Mutating an antibody Fv against GrpB

An aspartate on a strand of GrpB, a protein from Bacillota, offered both backbone and side chain to the starting antibody's CDR-H3. Every structure was computed, and each reported effect rests on a model's assessment of the interface, not on measurement.

Target: MPGLCAKPIIDILLVVKDSADESAYVPDLEEDGYTLRIREPDWFQHRLFKGPDTDINLHVFSKGSSEIDRMLRFRNWLRINHSDRDKYANVKRNLAHRKWKHVQDYADAKGSIVQEIMGRANVVNEKKG

Starting Fv, numbered sequentially along each chain: VH: EVQLQQSGPGLVKPSQTLSLTCAISGDSIFSLLARWNWIRQSPSRGLEWLGRTSRSSSWSNDYAVSVKSRITINPDTSKNQFSLQLNSVTPEDTAVYYCARFVFVFPLNGELDDFHVWGQGTMVTVSS VL: QAVVTQPASVSGSPGQSITISCTGTSSDDGEFNFFSWYQQHPGKAPKLIIYEDSQRPSGISYRFSGSKSGNTASLTISGLQAEDEANYYCSSYDFKVSFGGGTKVTVL

Here is the predicted structure of the unmutated complex.
């Protein structure tokens, strides 16, 4: 991703056939030194692993999840739109400097900029077909 | 930097077994981010995926239907290598054989280096 | 096993744009398909030029662009140059790998 440097942490999406079927993939990830940190069954059966010796967040979703398409559309937009990439990076830095009372308040503030950027991405894609 | 180095004979007689080895450097054969593949290419058929070995809960293989009855792909974890064996070869198996590291993950920020890496290729001729 | 279909040849004049289409079906259950494109000059290993339908690896010219609609992927080469004359292969990544038959690009 050119120009996106808000964090040293690398976020990676892993798509599996069924993320709720943890026995199919979690033991292998753990043997490779990944640690399951977040389980969100109510949100697309999302799982988050931390990598062993690098700052990697490994996000696991099931094939066919609509959140995969949304995340990739957002990433692809930031790869080609320098203005929104810089805006997003600045918002993330400002949020990281603030003292947050609740994790949800941080997530809500970040979600606002994501929704704004996705609004622009969707309009451009509709015009270009 | 991930690199794949191939080795094996370039001439195999009909009805014998074609055997090639691919050595991995810069990555581990145990990587869940990667799949370890063999592909071949002939002038008449173009690129043809033969199969792969990958780690899930254990080592598993997935083979192309066209060669499924004759192919074996094995990891050699002690040497960080994987191999191709194709039994009962005929002149139709004459091709350039490639090993390849394919990745089925999606970076959401930044880029991963050495995403899809191919070996240098090995010309294998099946001839009496 | 998935079938991936692409035209046998495409030609264009220097400076023009050409598009190669690639239509495939997954051998896996569902609609999740990601396409890649490889460029191959004679005597050389295939070179990845597009992955994840539209993403360029580092070092690949912006003249190469990819897109997908449904199960049809497209590779567009803009500003066609003599060195673009090569074979181009699409492949699908849906837990298995399938290659198209290749498209020979001729620069007139």
């Amino acid at each position: 991703m050119p120009g996106l440097c808000a964090k040293p942490i690398i976020d990676i999406l892993l798509v599996v056939k069924d993320s709720a079927d943890e026995s199919a993939y979690v033991p292998d990830l753990e043997e490779d030194g990944y640690t399951l940190r977040i389980r969100e069954p109510d949100w697309f059966q999302h799982r988050l692993f931390k990598g062993p010796d690098t700052d990697i967040n490994l996000h696991v979703f099931s094939k066919g999840s609509s959140e995969i398409d949304r995340m990739l559309r957002f990433r692809n937009w930031l790869r080609i739109n320098h203005s929104d990439r810089d805006k997003y990076a600045n918002v993330k830095r400002n949020l990281a400097h603030r003292k947050w009372k609740h994790v949800q308040d941080y997530a809500d503030a970040k979600g606002s900029i994501v929704q704004e950027i996705m609004g622009r991405a969707n309009v451009v894609n509709e015009k270009k077909g | 930097e991930v690199q794949l180095q191939q080795s094996g004979p370039g001439l195999v007689k009909p009805s014998q077994t074609l055997s090639l080895t691919c050595a991995i450097s810069g990555d581990s054969i145990f990587s869940l981010l990667a799949r370890w593949n063999w592909i071949r290419q002939s002038p008449s058929r173009g690129l043809e995926w033969l199969g792969r070995t990958s780690r899930s809960s254990s080592w598993s293989n997935d083979y192309a239907v066209s060669v499924k009855s004759r192919i074996t792909i094995n990891p050699d974890t002690s040497k960080n290598q994987f191999s191709l064996q194709l039994n009962s070869v005929t002149p139709e198996d004459t091709a350039v054989y490639y090993c390849a590291r394919f990745v089925f993950v999606f970076p959401l920020n930044g880029e991963l280096d050495d995403f899809h890496v191919w070996g240098q290729g090995t010309m294998v001729t099946v001839s009496s | 096993q998935a079938v991936v279909t692409q035209p046998a040849s495409v030609s264009g004049s220097p400076g023009q744009s050409i598009t190669i289409s690639c239509t495939g079906t997954s051998s896996d259950d569902g609609e999740f398909n990601f396409f890649s494109w490889y460029q191959q000059h004679p005597g050389k290993a295939p070179k990845l030029i597009i992955y994840e339908d539209s993403q360029r690896p580092s070092g690949i010219s912006y003249r190469f662009s990819g897109s997908k609609s449904g199960n049809t992927a497209s590779l567009t080469i803009s500003g066609l140059q003599a060195e673009d004359e090569a074979n181009y292969y699409c492949s699908s990544y849906d837990f298995k790998v399938s290659f198209g038959g290749g498209t020979k690009v001729t620069v007139l």

Step 1. VH phenylalanine 30 went to tryptophan, leucine 33 to alanine and leucine 108 to tyrosine, and VL phenylalanine 32 to tryptophan. The first two lacked stable contacts. Leu108 paired backbones with target Asp11 and lay against Leu13 and Met71; VL Phe32 touched target Val15 and Lys63. Against the parent sequence, predicted binding was far inferior. No reliable pose emerged, possibly because larger rings crowded the interface.

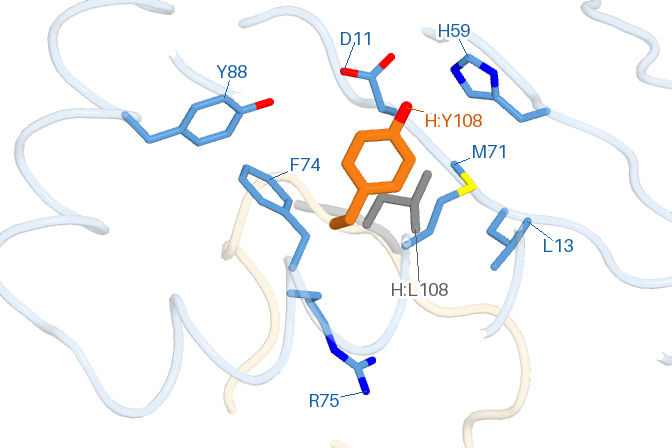
VH leucine 108 to tyrosine near target Asp11, Leu13 and Met71, with the old side chain gray, the new orange and target residues blue. These views use one predicted model apiece and draw its polar contacts as dashes; only those that persist from model to model count as bonds in the text.

Step 2. VL aspartate 28, without lasting contacts, became threonine, and VL phenylalanine 32, against target Val15 and Lys63, became tryptophan. The variant ranked far lower for predicted binding and could not be placed reliably. Tryptophan, shared with step 1, may have been too bulky.

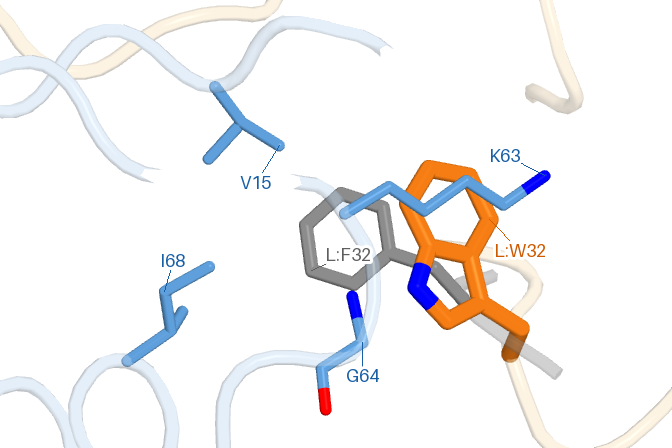
VL phenylalanine 32 to tryptophan, overlaid on the earlier pose near target Val15 and Lys63.

Step 3. VH phenylalanine 30 went to tyrosine and asparagine 109 to serine. Asn109 had hydrogen-bonded to the backbone of target Ile9 and Asp11, and to the Asp11 side chain. The pair was a predicted setback, with an uncertain pose. Serine was perhaps too short to bridge those partners.

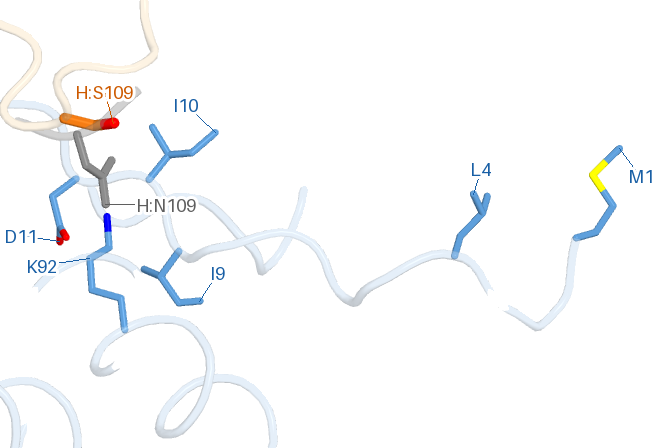
VH asparagine 109 to serine near target Ile9 and Asp11.

Step 4. VH serine 58 went to glycine, phenylalanine 104 to tryptophan and leucine 108 to glutamine, and VL aspartate 28 to tyrosine. Besides Leu108, only Phe104 had reached the target, grazing Leu14. Modelled binding was far inferior, with no dependable pose. Polar glutamine plausibly suited target Leu13 and Met71 poorly.

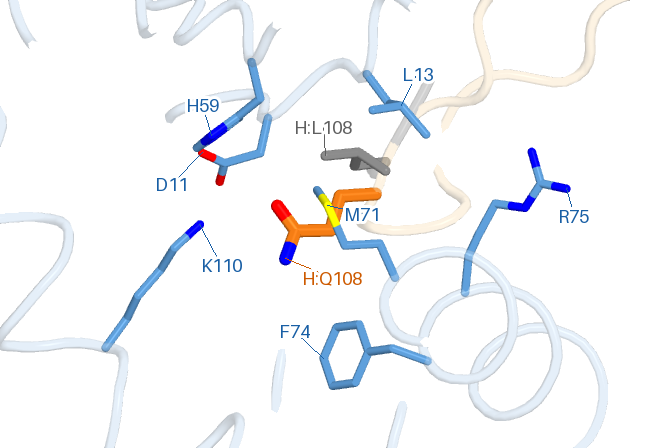
VH leucine 108 to glutamine near target Asp11, Leu13 and Met71.

Step 5. VH leucine 32, VH serine 57 and VL phenylalanine 32 each became tyrosine, and VL phenylalanine 95 became isoleucine. On the target, Leu32 had brushed Asp32, Ser57 had hydrogen-bonded through its backbone to Asp28, and the phenylalanines had together covered Val15 to Lys17 and Lys63. The variant ranked lower for predicted binding. Its unresolved pose left the cause open.

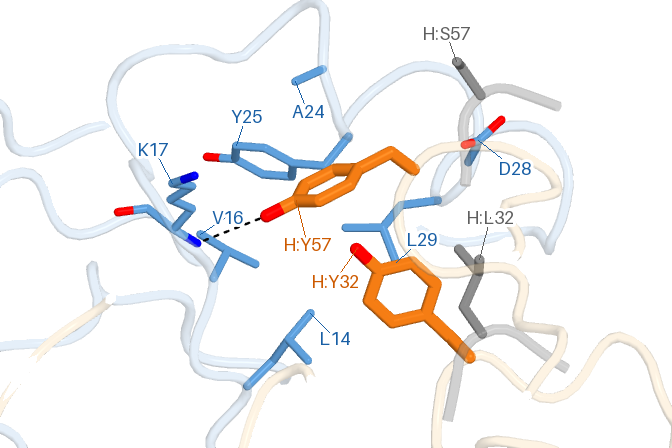
VH leucine 32 and serine 57 to tyrosine near target Ala24, Asp28 and Leu29.

Step 6. In CDR-H3, VH phenylalanine 104 went to leucine, proline 107 to methionine, leucine 108 to glutamate and leucine 112, which had no regular partner, to isoleucine. Pro107 had made a backbone hydrogen bond to target Arg75. The set was a large predicted setback, without a trustworthy pose. Glutamate beside target Asp11 may have been repelled, and losing proline may have loosened the loop.

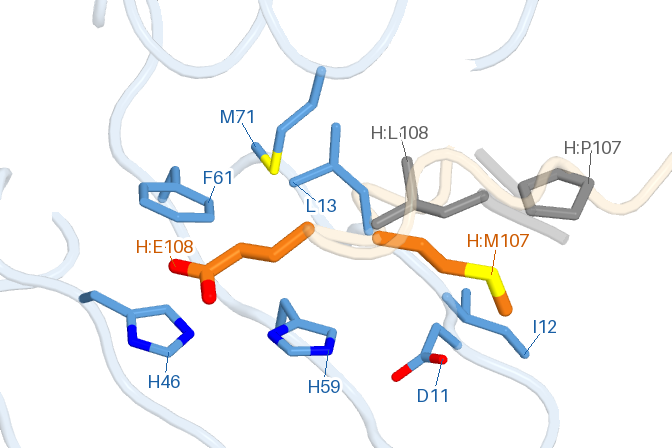
VH leucine 108 to glutamate and proline 107 to methionine, overlaid on the earlier pose near target Asp11 and Leu13.

Step 7. VH leucine 32, grazing target Asp32, became isoleucine, and VL phenylalanine 32, against target Val15 and Lys63, became aspartate. Predicted binding was superior, and this became the parent sequence. Ile32 rested on target Leu29 and made a backbone hydrogen bond to target Asp32, while VH Arg55 gained a salt bridge to target Asp28. The new VL aspartate only skimmed Lys63, so the VH contacts seemed the likelier explanation.

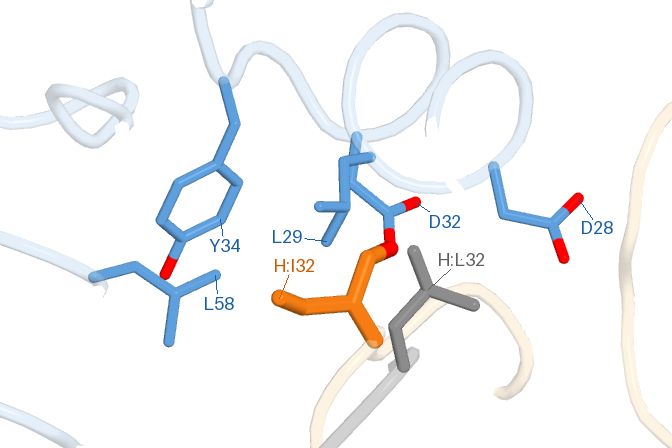
VH leucine 32 to isoleucine near target Leu29 and Asp32.

Step 8. VH alanine 34, with no stable contact, went to serine, and VH phenylalanine 106 to isoleucine. Phe106 had paired backbones with target Leu13 and packed against Leu13, Val15 and Leu72. The variant ranked far lower for predicted binding. Ile106 kept only the Leu13 contacts, and Ser34 made none. VH Ile32 lost its hydrogen bond and VL Phe95 left target Lys63, suggesting a wider shift attributable to neither mutation alone.

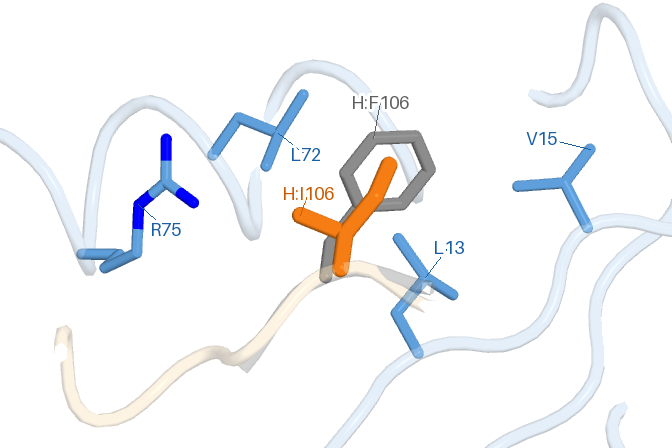
VH phenylalanine 106 to isoleucine near target Leu13, Val15 and Leu72.

Step 9. VH serine 31 went to leucine, isoleucine 32 to methionine, serine 57 to phenylalanine and leucine 108 to tyrosine. The serines had lightly touched target Asp32 and Asp28, respectively; Ile32 and Leu108 sat as before. This was a large predicted setback, with no credible pose. Hydrophobic bulk beside those aspartates may have compounded crowding at 108.

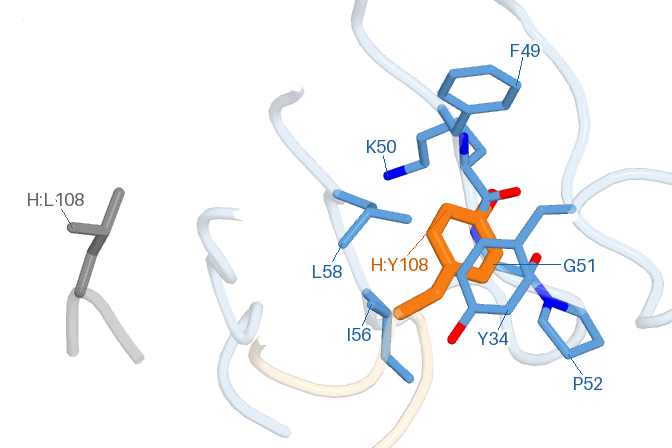
VH leucine 108 to tyrosine, overlaid on the earlier pose near target Tyr34, Phe49 and Pro52.

Step 10. VH tryptophan 59 went to arginine and phenylalanine 115 to leucine; neither had consistently touched the target. Predicted binding was far superior, and both were carried forward. Neither new residue made stable contact, and VH Arg55 lost its bridge to target Asp28, so the contacts did not explain the gain.

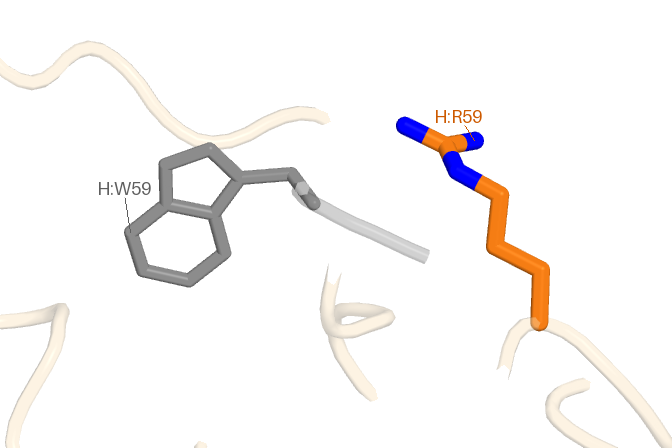
VH tryptophan 59 to arginine, with the old binder overlaid on the new pose and no target residue close enough to draw.

Step 11. VL aspartate 32, now resting on target Lys63, became glutamine, and VL aspartate 94, salt-bridged to that lysine, became glutamate. The variant ranked lower for predicted binding. Glu94 kept the bridge, but Gln32 hardly reached Lys63. Less negative charge near the lysine was a possible cause.

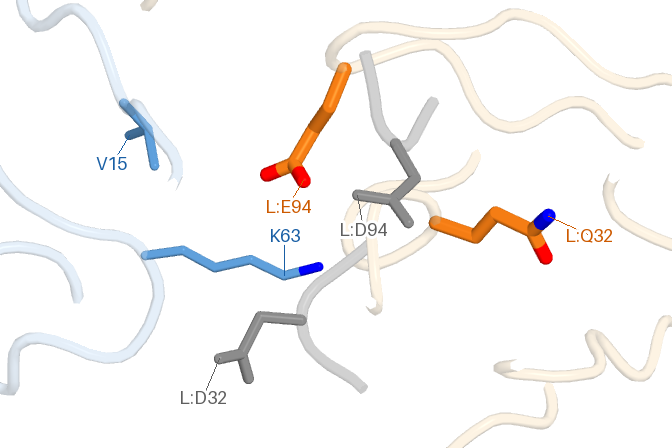
VL aspartate 32 to glutamine and aspartate 94 to glutamate near target Lys63, with the old binder overlaid on the new pose.

Step 12. VH serine 57, hydrogen-bonded to target Asp28, went to leucine, and VH phenylalanine 106, against target Leu13 and Val15, to tyrosine. Together they were a large predicted setback, leaving the pose undetermined. Leucine lacked serine's hydroxyl, while tyrosine's may have fitted poorly among nonpolar neighbours.

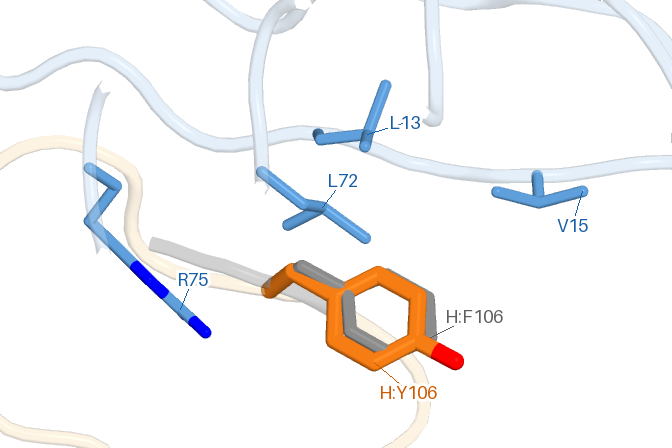
VH phenylalanine 106 to tyrosine near target Leu13, Val15 and Leu72.

Step 13. VH isoleucine 32, against target Leu29, Asp32 and Tyr34, became arginine, and phenylalanine 106 again became isoleucine. VH serine 60 went to glycine and histidine 116 to tyrosine, both at positions without stable contacts. Modelled binding was superior, and all four entered the parent sequence. Arg32 hydrogen-bonded with target Asp32 and Tyr34 and reached Pro52, while Ile106 held only Leu13. VH Arg35 gained a salt bridge to target Asp32, and VH Phe104 and Leu108 packed against target Leu14 and Ile12, respectively. These additions plausibly outweighed the lost packing; isoleucine at 106 was evidently tolerable in this setting.

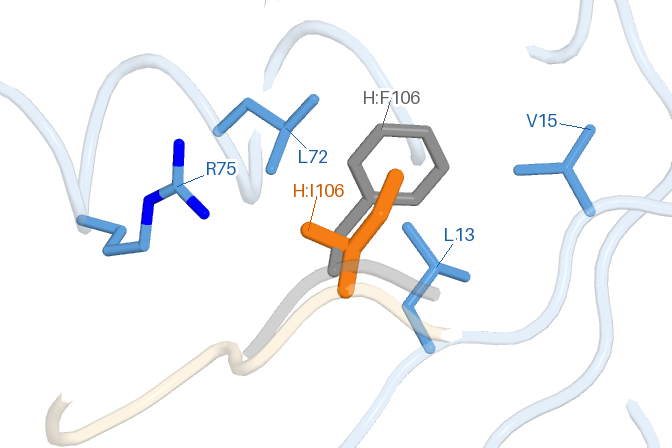
VH phenylalanine 106 to isoleucine near target Leu13, Val15 and Leu72.

Step 14. VH leucine 108, against target Asp11 to Leu13 and Met71, went to methionine, and asparagine 109, bonded to target Ile9 and Asp11, to phenylalanine. The variant ranked lower for predicted binding. Met108 extended to target Leu72 and Arg75. Phe109 paired backbones with Asp11 and touched target Tyr88 and Ala89, but the added packing apparently could not replace asparagine's hydrogen bonds.

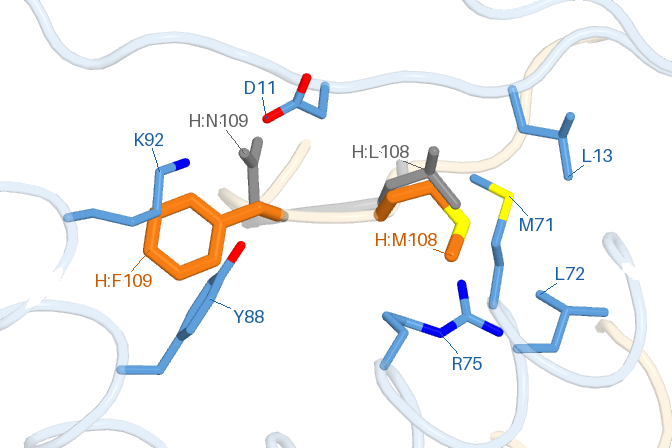
VH leucine 108 to methionine and asparagine 109 to phenylalanine near target Asp11, Met71 and Tyr88.

Step 15. VH leucine 108, seated as before, became histidine, and VH glycine 110, just within reach of target Arg79, became aspartate. The pair was a large predicted setback, with no reliable pose. A polar ring may have fitted badly, or the loop may have needed glycine's flexibility.

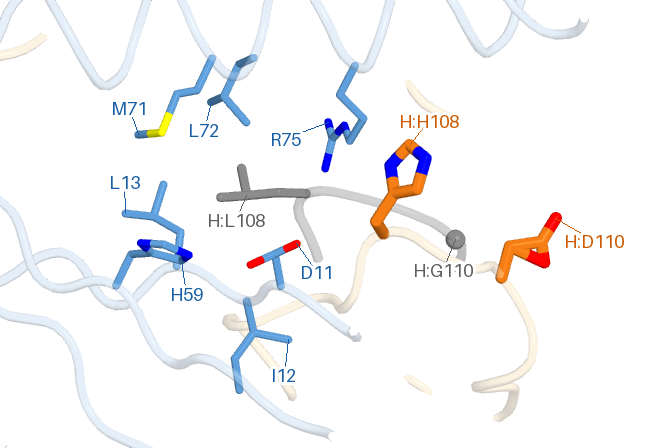
VH leucine 108 to histidine and glycine 110 to aspartate, overlaid on the earlier pose near target Asp11, Met71 and Arg75.

The best design came from step 13 and retained the step 10 mutations and VL Asp32. Its interface was confidently modelled, and its predicted binding far exceeded the start's.

Final Fv: VH: EVQLQQSGPGLVKPSQTLSLTCAISGDSIFSRLARWNWIRQSPSRGLEWLGRTSRSSSRGNDYAVSVKSRITINPDTSKNQFSLQLNSVTPEDTAVYYCARFVFVIPLNGELDDLYVWGQGTMVTVSS VL: QAVVTQPASVSGSPGQSITISCTGTSSDDGEDNFFSWYQQHPGKAPKLIIYEDSQRPSGISYRFSGSKSGNTASLTISGLQAEDEANYYCSSYDFKVSFGGGTKVTVL

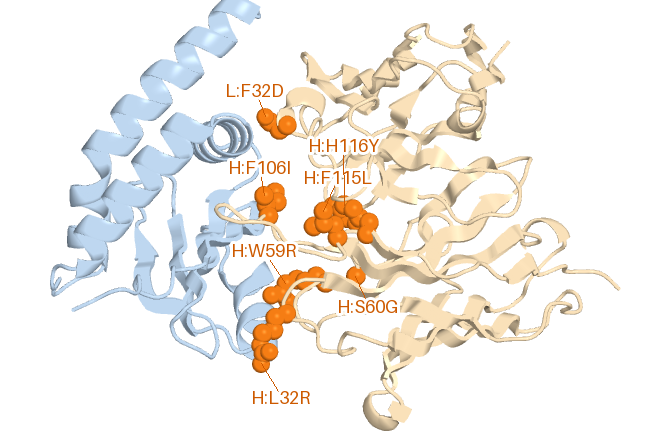
The final complex, target pale blue and binder pale orange, with side chains differing from the start as orange spheres.

The predictions favored a CDR-H3 pairing backbones with target Asp11 and Leu13, with nonpolar side chains at VH 104 to 108 and asparagine's amide at 109. They favored arginines at VH 32, 35 and 55 and small, polar Ser57 facing the acidic helix of target Asp28, Glu31 and Asp32. In VL, the preferred design set Asp32, Asp94 and Phe95 around target Lys63, Glu52 against target Arg75, and Gln55 against target Arg79.

They disfavored replacing VH Leu108 or Asn109, bulk at VH 57 and larger aromatics at VL 32. Because no mutation was tried alone, each preference remained an inference from combinations.